Interviewer: What is the target?

Designer: It is a bacterial Pleckstrin homology domain-containing protein from Leucobacter sp. 7(1), possibly just one domain of it. The binder is a nanobody.

Interviewer: The target sequence is: MNHMVSQLKHRNRLTITADVLIVEPIGWDRIWSFRRRLEVPLASISAVTVEARPMLLPMGWRGPGLSAGAKYAGTFHPSGAKHFWNTSGPAPALRVFLGPGQHFHELVLSVSDPETAAKEIQESVAEAQLRS

The starting nanobody is: QVQLAESGGGLVQAGGSLRLSCAASGRSFSLNFMGWFRQAPGKERDFVAGINLKDGITYYADSVKGRFTITRDNYKNTLYLQMDSLKPEDTAVYYCKGVVIDYEAHTITSVWGQGTLVTVSS

The predicted pose of the binder on its target:
């Protein structure tokens, strides 16, 4: 059964179902990030943090996307990994770490209340991991 | 670190009952969820029952609803699985599982016990 646990908006809409985290870039960010929607299994999430200074993170080579000023959107390749970014400005960003077998190793996302989002995702992930 | 140790497995006749125990040690206070899985020979490991240690909400696989009851004793840091009305298809190795949210490290991890064999004879 799918149900929405939380919906937080700031450049990304996050929806938590029983089994997946759905990430939808908002508006023009769908174009800049080359993604309308990402679905990641909750059971595949290994950690969720809030990065206070996302612009200081190593990003590696940029694939499809945009990197201009304080805006980073699309696929980035730090040190052999594949990260999805959709961030605007220097404000803290949500970081979602994924386990083996996932297309992205990490997601870095601007959301309006990243601390609340992290806690809600962490709890939903733990529940999903219990059943898997 | 959290360690889980199962006990209480054995041989029982169909229609009988058995109670499994899972003792949690180490940093057991950090557990957010605990549960039971089982693996029959040649099959994948399947969810049986679970409990949210924070609010006490329980979860059961359809195949065991009404027959199995998951409970906990927080004083002894022990999870129980009461198995009633046992059937031969309940024969499996039963594993205890715990899920930890480490709010400082921001990680979510699962830990497993070693398993305890339950054999249900007709």
């Amino acid at each position: 059964m799918n149900h929405m646990v939380s919906q937080l908006k700031h450049r990304n809409r996050l929806t938590i179902t029983a089994d997946v985290l759905i990430v939808e870039p908002i508006g023009w960010d769908r174009i800049w990030s080359f993604r309308r929607r990402l679905e990641v299994p909750l059971a595949s999430i290994s950690a969720v943090t809030v990065e206070a200074r996302p612009m200081l993170l190593p990003m590696g080579w940029r694939g499809p996307g945009l990197s201009a000023g304080a805006k980073y959107a699309g696929t980035f390749h730090p040190s052999g990994a594949k990260h999805f970014w959709n961030t605007s400005g220097p404000a803290p960003a949500l970081r979602v770490f994924l386990g083996p077998g996932q297309h992205f190793h990490e997601l870095v996302l601007s959301v309006s209340d990243p601390e609340t989002a992290a806690k809600e995702i962490q709890e939903s992930v733990a529940e999903a991991q219990l059943r898997s | 670190q959290v360690q889980l140790a199962e006990s209480g497995g054995g041989l029982v006749q169909a229609g009988g009952s058995l109670r499994l125990s899972c003792a949690a040690s180490g940093r057991s206070f950090s557990l957010n969820f605990m549960g039971w899985f089982r693996q029959a020979p040649g099959k994948e490991r399947d969810f049986v029952a679970g409990i949210n240690l924070k609010d006490g909400i329980t979860y059961y696989a359809d195949s065991v609803k009404g027959r199995f009851t998951i409970t906990r004793d927080n004083y002894k840091n022990t999870l129980y699985l009461q198995m009633d009305s046992l059937k031969p298809e309940d024969t499996a190795v039963y594993y205890c599982k715990g899920v930890v949210i480490d709010y400082e490290a921001h990680t979510i991890t699962s830990v497993w016990g070693q398993g305890t064999l339950v054999t249900v004879s007709s």

Where is the site?

Designer: It spans the target's C-terminal helix, from Lys119 to Arg131, the final Ser132, and a neighbouring strand from Ser46 to Thr49. The nanobody's CDR3 meets both helix and strand, while CDR1, CDR2 and the framework add contacts along the helix. Numbering is sequential along each chain, with no antibody scheme. None of these binders has been made or tested, so all structures and binding effects are predictions.

Interviewer: Is the binder change S28A likely to hurt the interaction?

Designer: No, it probably stays about the same. Neither serine nor alanine makes steady target contact at this CDR1 position, so the hydroxyl seems to have no role at the interface. Elsewhere, binder Ile108 loses its packing against target Ala47, at little apparent cost. The starting design remains the current lead.

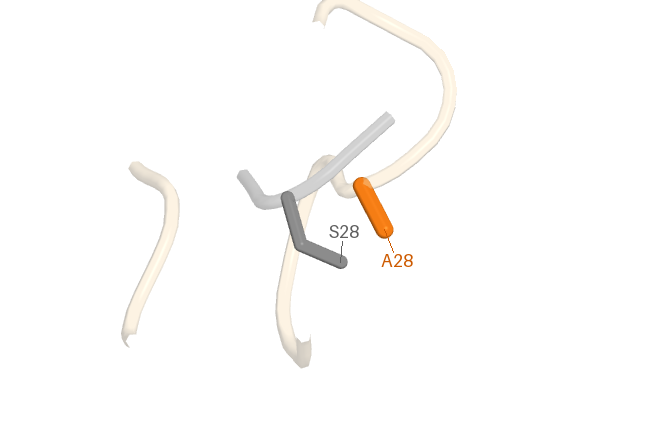
S28A has no target residue close enough to draw; in all close-ups the old side chain is gray, the new one orange and target residues blue. Each close-up shows one of several predicted models, with close polar atoms joined by dashes; the text goes by what most predictions agree on, which may be fewer bonds.

Interviewer: Would the I108F variant lose grip on the target?

Designer: Yes, its predicted grip loosens greatly. Ile108 in CDR3 bridges both parts of the site, forming a backbone hydrogen bond with target Ser46 and packing against Ala47, Gln122, Val125, Ala126 and Gln129. With phenylalanine, no reliable binding pose emerges. The ring may be too bulky for the space between strand and helix.

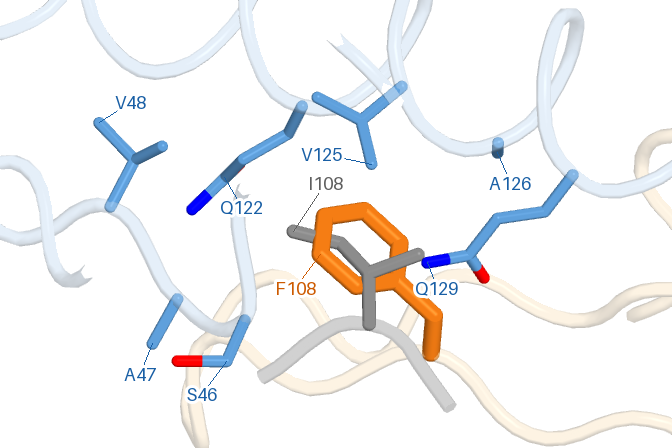
I108F is shown with target Ser46, Ala47, Val48, Gln122, Val125, Ala126 and Gln129.

Interviewer: Should I prioritize T107S when choosing binders to make?

Designer: No, predicted binding falls. Thr107 in CDR3 only grazes target Ser46 and Ala47, and serine keeps no steady contact. The neighbouring binder Ile108 also loses its backbone bond to Ser46 and its packing on Ala47. Threonine's branched side chain favors an extended backbone, so it may hold this stretch in shape for pairing with the strand.

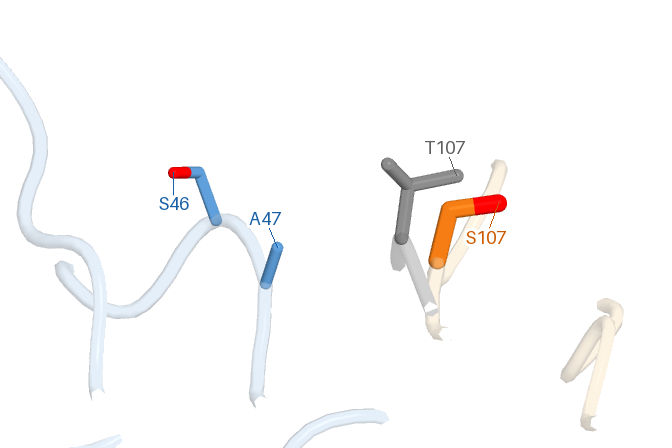
T107S is shown beside target Ser46 and Ala47.

Interviewer: Does I108L weaken or strengthen the association?

Designer: It is predicted to weaken it sharply. Isoleucine's contacts across the target's strand and helix give way to an uncertain placement of the binder. Leucine is just as large and similarly hydrophobic, but branches farther from the backbone. Taken with phenylalanine, this suggests that the position depends on isoleucine's particular shape.

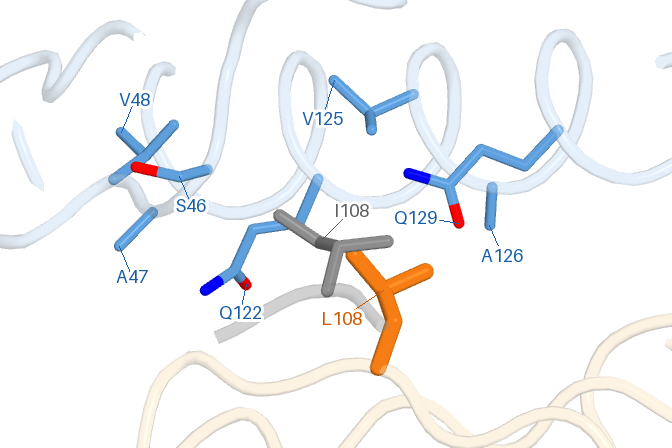
I108L is shown among target Ser46, Ala47, Val48, Gln122, Val125, Ala126 and Gln129.

Interviewer: Is I101F likely to hurt the interaction?

Designer: Yes, the predicted damage is severe. Ile101 in CDR3 rests on target Gln122, Glu123 and Ala126, whereas the phenylalanine variant has no dependable pose. A compact aliphatic side chain can sit close against a helix at a small alanine, and a rigid ring probably cannot fit the same way.

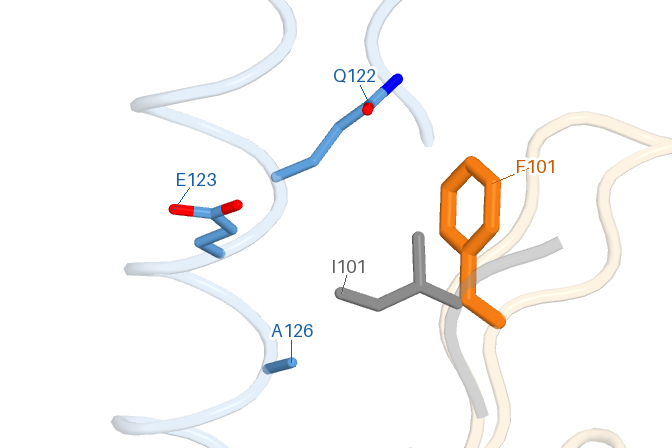
I101F is shown against target Gln122, Glu123 and Ala126.

Interviewer: Would F33W loosen the binder's grip?

Designer: Yes, by a large margin in the prediction. Phe33 in CDR1 lies over target Ala126, Glu127 and Leu130. Tryptophan is also aromatic, but with it the binder cannot be placed with confidence. Its fused rings may be too wide for this patch of helix.

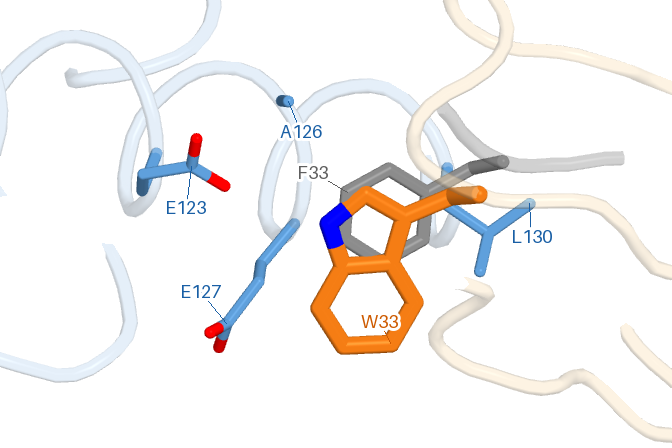
F33W is shown with target Glu123, Ala126, Glu127 and Leu130.

Interviewer: Should I prioritize F33Y?

Designer: Yes, predicted binding rises, and this variant becomes the current lead. Tyr33 covers the same target residues as phenylalanine, Ala126, Glu127 and Leu130, while binder Ile108 gains a hydrogen bond involving the backbone with target Gln129. Tyrosine keeps the single ring and adds a polar tip, which may suit a partly polar surface. No new bond from the hydroxyl appears, though, so the contacts explain the gain only in part.

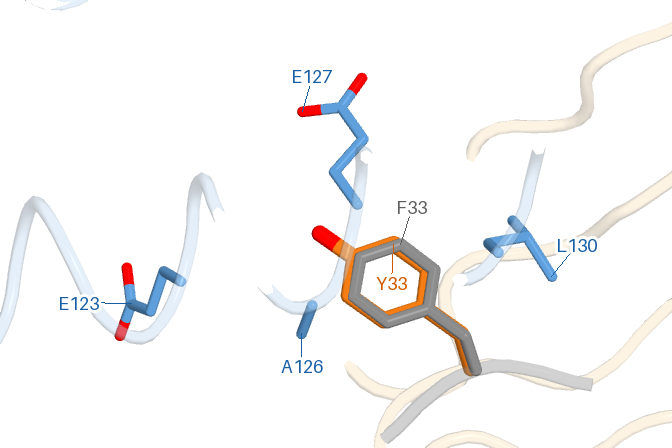
F33Y is shown with target Glu123, Ala126, Glu127 and Leu130.

Interviewer: On that lead, does S110H weaken or strengthen the association?

Designer: It weakens the modelled association greatly. Ser110 in CDR3 hydrogen-bonds to target Gln129, and histidine keeps that bond and adds packing. Binder Tyr103 gains packing on target Lys119 and Glu123, as does binder His106 on Val48. But binder Val99 loses contact with Gln129, and the backbone bonds from His106 to Val48 and from Ile108 to Ser46 both disappear. The larger side chain seems to push CDR3 out of its strand pairing, and extra packing does not compensate.

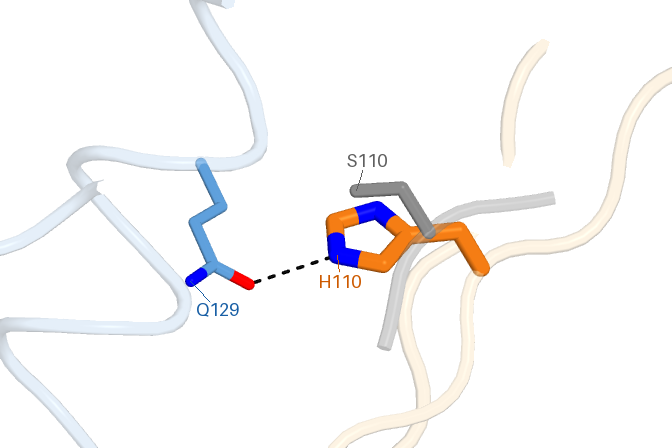
S110H is shown next to target Gln129.

Interviewer: Is K97I likely to hurt the interaction?

Designer: Yes, it probably hurts badly. Lys97, at the base of CDR3, hydrogen-bonds to the backbone of target Gln129, and with isoleucine no convincing pose is found. A helix ends in exposed carbonyl oxygens that suit a positively charged amine. Isoleucine has nothing to offer them.

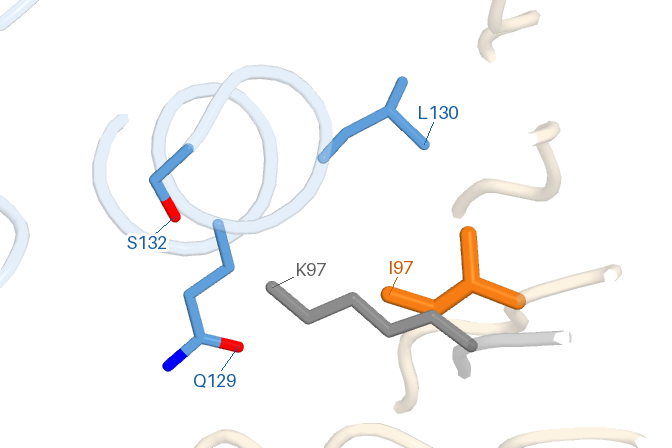
K97I is shown near target Gln129, Leu130 and Ser132.

Interviewer: Would the K97N variant lose grip?

Designer: Yes, the expected loss is large. In place of lysine's bond to the target Gln129 backbone, there is again no trustworthy pose. Asparagine can donate hydrogen bonds, but it is shorter and uncharged, so polarity alone appears insufficient.

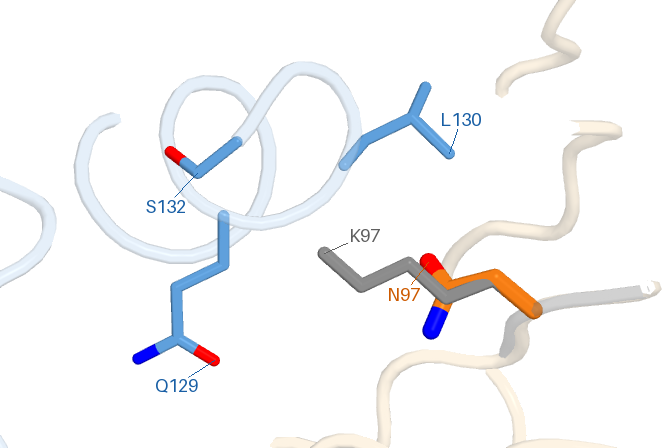
The K97N variant is laid onto the earlier design's pose, with target Gln129, Leu130 and Ser132.

Interviewer: Should I prioritize Y103D?

Designer: There is no particular reason to, as predicted binding is about unchanged. Tyr103 in CDR3 only brushes target Gln122 and Glu123 in this lead, and aspartate makes no lasting contact. It probably stays in solvent, which would explain why a negative charge is tolerated near Glu123. The lead keeps tyrosine.

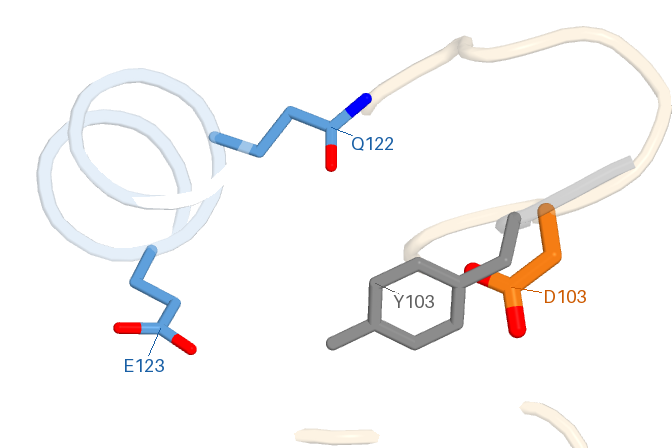
Y103D is shown near target Gln122 and Glu123.

Interviewer: Does H106G weaken or strengthen the association?

Designer: It strengthens it in the prediction, so the current lead now carries F33Y+H106G. His106 in CDR3 bonds backbone to backbone with target Val48 and packs against Thr49. Glycine keeps the bond and gives up the packing. Elsewhere, the binder's framework Phe47 gains contact with target Leu130, while binder Ile108 loses its hydrogen bond to Gln129. The backbone seems to be what counts here, and glycine may let the loop settle against the strand with less strain.

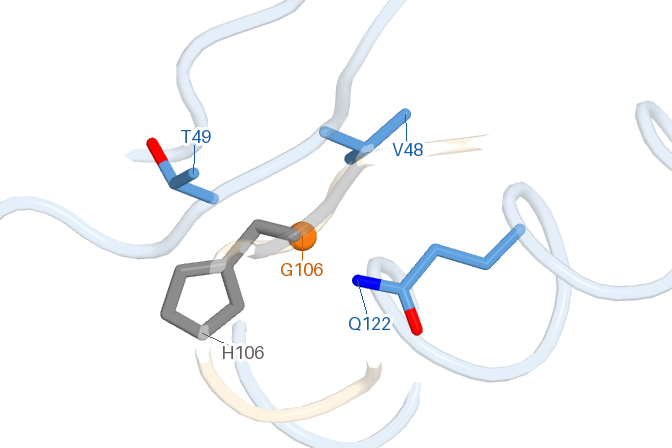
H106G is shown with target Val48, Thr49 and Gln122.

Interviewer: Is K97T likely to hurt that lead's interaction?

Designer: Yes, it is plainly predicted to. Lysine's bond to the target Gln129 backbone goes, and threonine makes no steady contact in its place. The drop is smaller than with isoleucine or asparagine, although those come from a different lead. All three results suggest a need for lysine's reach, its charge or both.

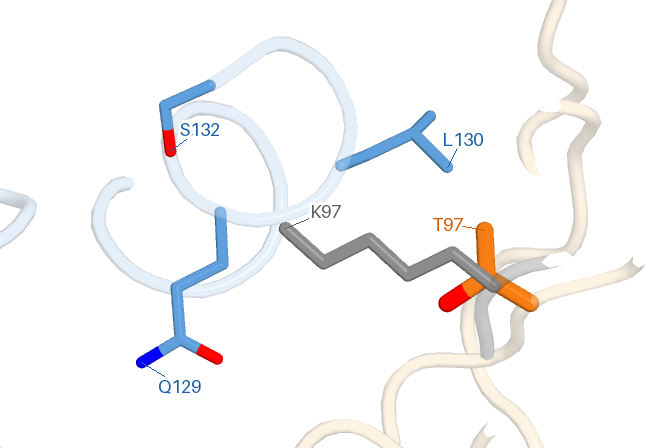
K97T is shown near target Gln129, Leu130 and Ser132.

Interviewer: Would G106E lose grip on the target?

Designer: Yes, its computed grip is far looser. Glutamate retains the backbone bond to target Val48 and packs on Thr49, as histidine does, while binder Tyr103 loses a hydrogen bond it makes to target Glu123 in this lead. Both side chains touch Thr49 and both fare worse than glycine, so that contact may come at the expense of the loop's shape. Negative charge could add a penalty, but the contacts do not establish that.

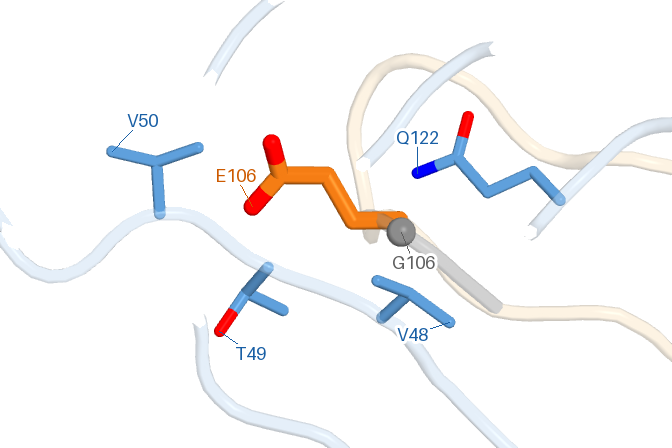
G106E is shown with target Val48, Thr49, Val50 and Gln122.

Interviewer: Should I prioritize Y103T?

Designer: Not especially, since expected binding hardly moves. In this lead, Tyr103 packs against target Lys119 and hydrogen-bonds to Glu123, and threonine keeps neither contact. Binder Ile108 regains its bond to target Gln129, while binder Phe47 loses contact with Leu130. Together with the aspartate result, this suggests that the tyrosine's contacts at the edge of the site are dispensable. The lead stays as it is.

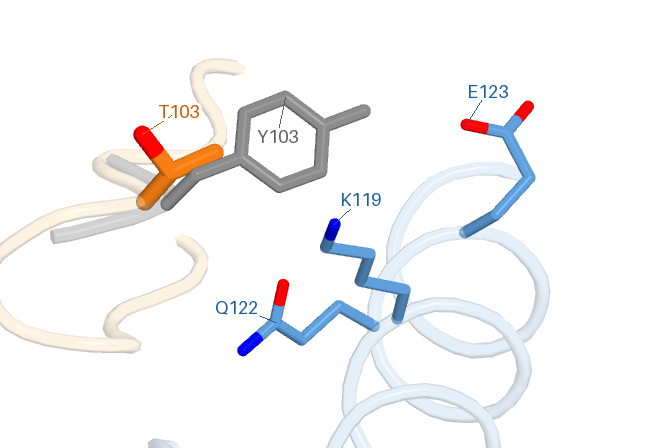
Y103T is shown near target Lys119, Gln122 and Glu123.

Interviewer: Does M34F weaken or strengthen the association?

Designer: It does neither to any clear degree in the prediction. Methionine and phenylalanine at this CDR1 position both make only glancing contact with target Leu130, though Tyr59 in the binder's CDR2 loses its packing on that leucine. This side chain usually points into a nanobody's core, which may be why the swap matters little. The change is not carried forward.

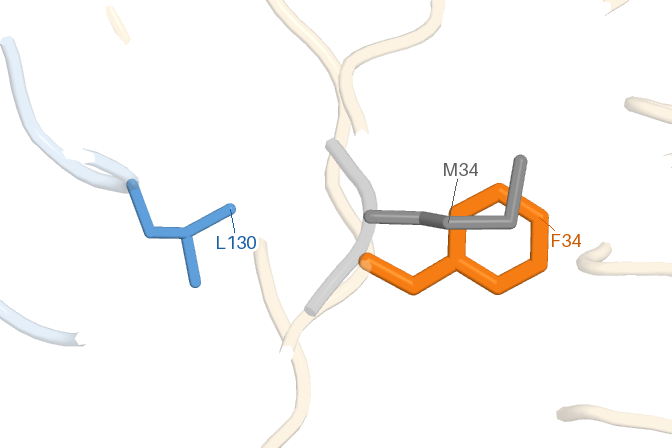
M34F is shown with target Leu130.

Interviewer: Is S110P likely to hurt the interaction?

Designer: No, it probably stays much the same. Serine's hydrogen bond to target Gln129 gives way to a faint touch from proline. Binder Lys54 in CDR2 gains a salt bridge with target Glu123, while binder Phe47 loses packing on Leu130, and Tyr59 on both Glu127 and Leu130. Proline is tolerated without the Gln129 bond and histidine fares badly with it, so compactness seems to matter more. The lead keeps serine.

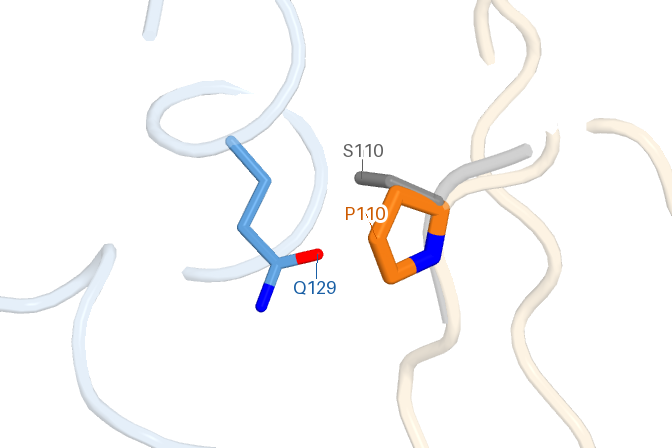
S110P is shown next to target Gln129.

Interviewer: Which design is best overall?

Designer: The F33Y+H106G variant, which has a confidently modelled interface and is predicted to bind far better than the start. Its sequence is: QVQLAESGGGLVQAGGSLRLSCAASGRSFSLNYMGWFRQAPGKERDFVAGINLKDGITYYADSVKGRFTITRDNYKNTLYLQMDSLKPEDTAVYYCKGVVIDYEAGTITSVWGQGTLVTVSS

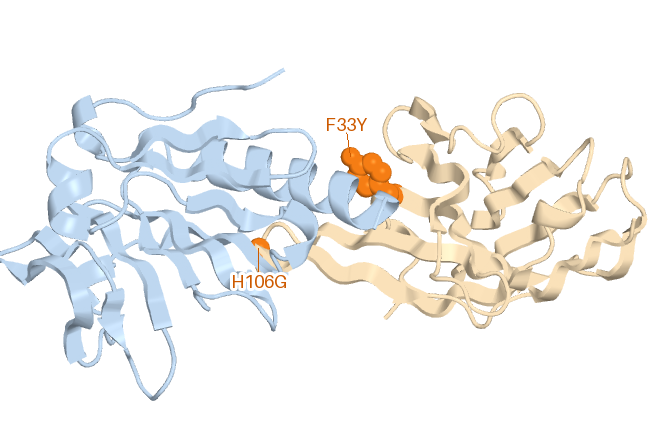
The final complex is shown with the target pale blue, the binder pale orange and the changes F33Y+H106G as orange spheres.

Interviewer: What does this target want from a binder?

Designer: The predictions favor close packing along the target helix, with tyrosine at binder position 33 over Ala126, Glu127 and Leu130, isoleucine at 101 against Gln122, Glu123 and Ala126, and isoleucine at 108 between helix and strand. Binder Phe37, Phe47, Tyr59 and Val99 also cover the helix around Leu130, though no variant probes them.

They also favor backbone pairing with target Val48 and Ser46, through glycine at binder position 106 and Ile108, with Thr107 between them. At the helix end, binder Lys97 is preferred for reaching the Gln129 backbone, along with a compact residue at 110. Binder positions 28, 34 and 103 tolerate the changes tried.

The predictions argue against tryptophan at binder position 33, phenylalanine at 101 or 108, leucine at 108, serine at 107, glutamate at 106, histidine at 110, and shorter, uncharged replacements for Lys97. Added packing appears to be a poor trade whenever it disturbs the fit of CDR3 against the strand.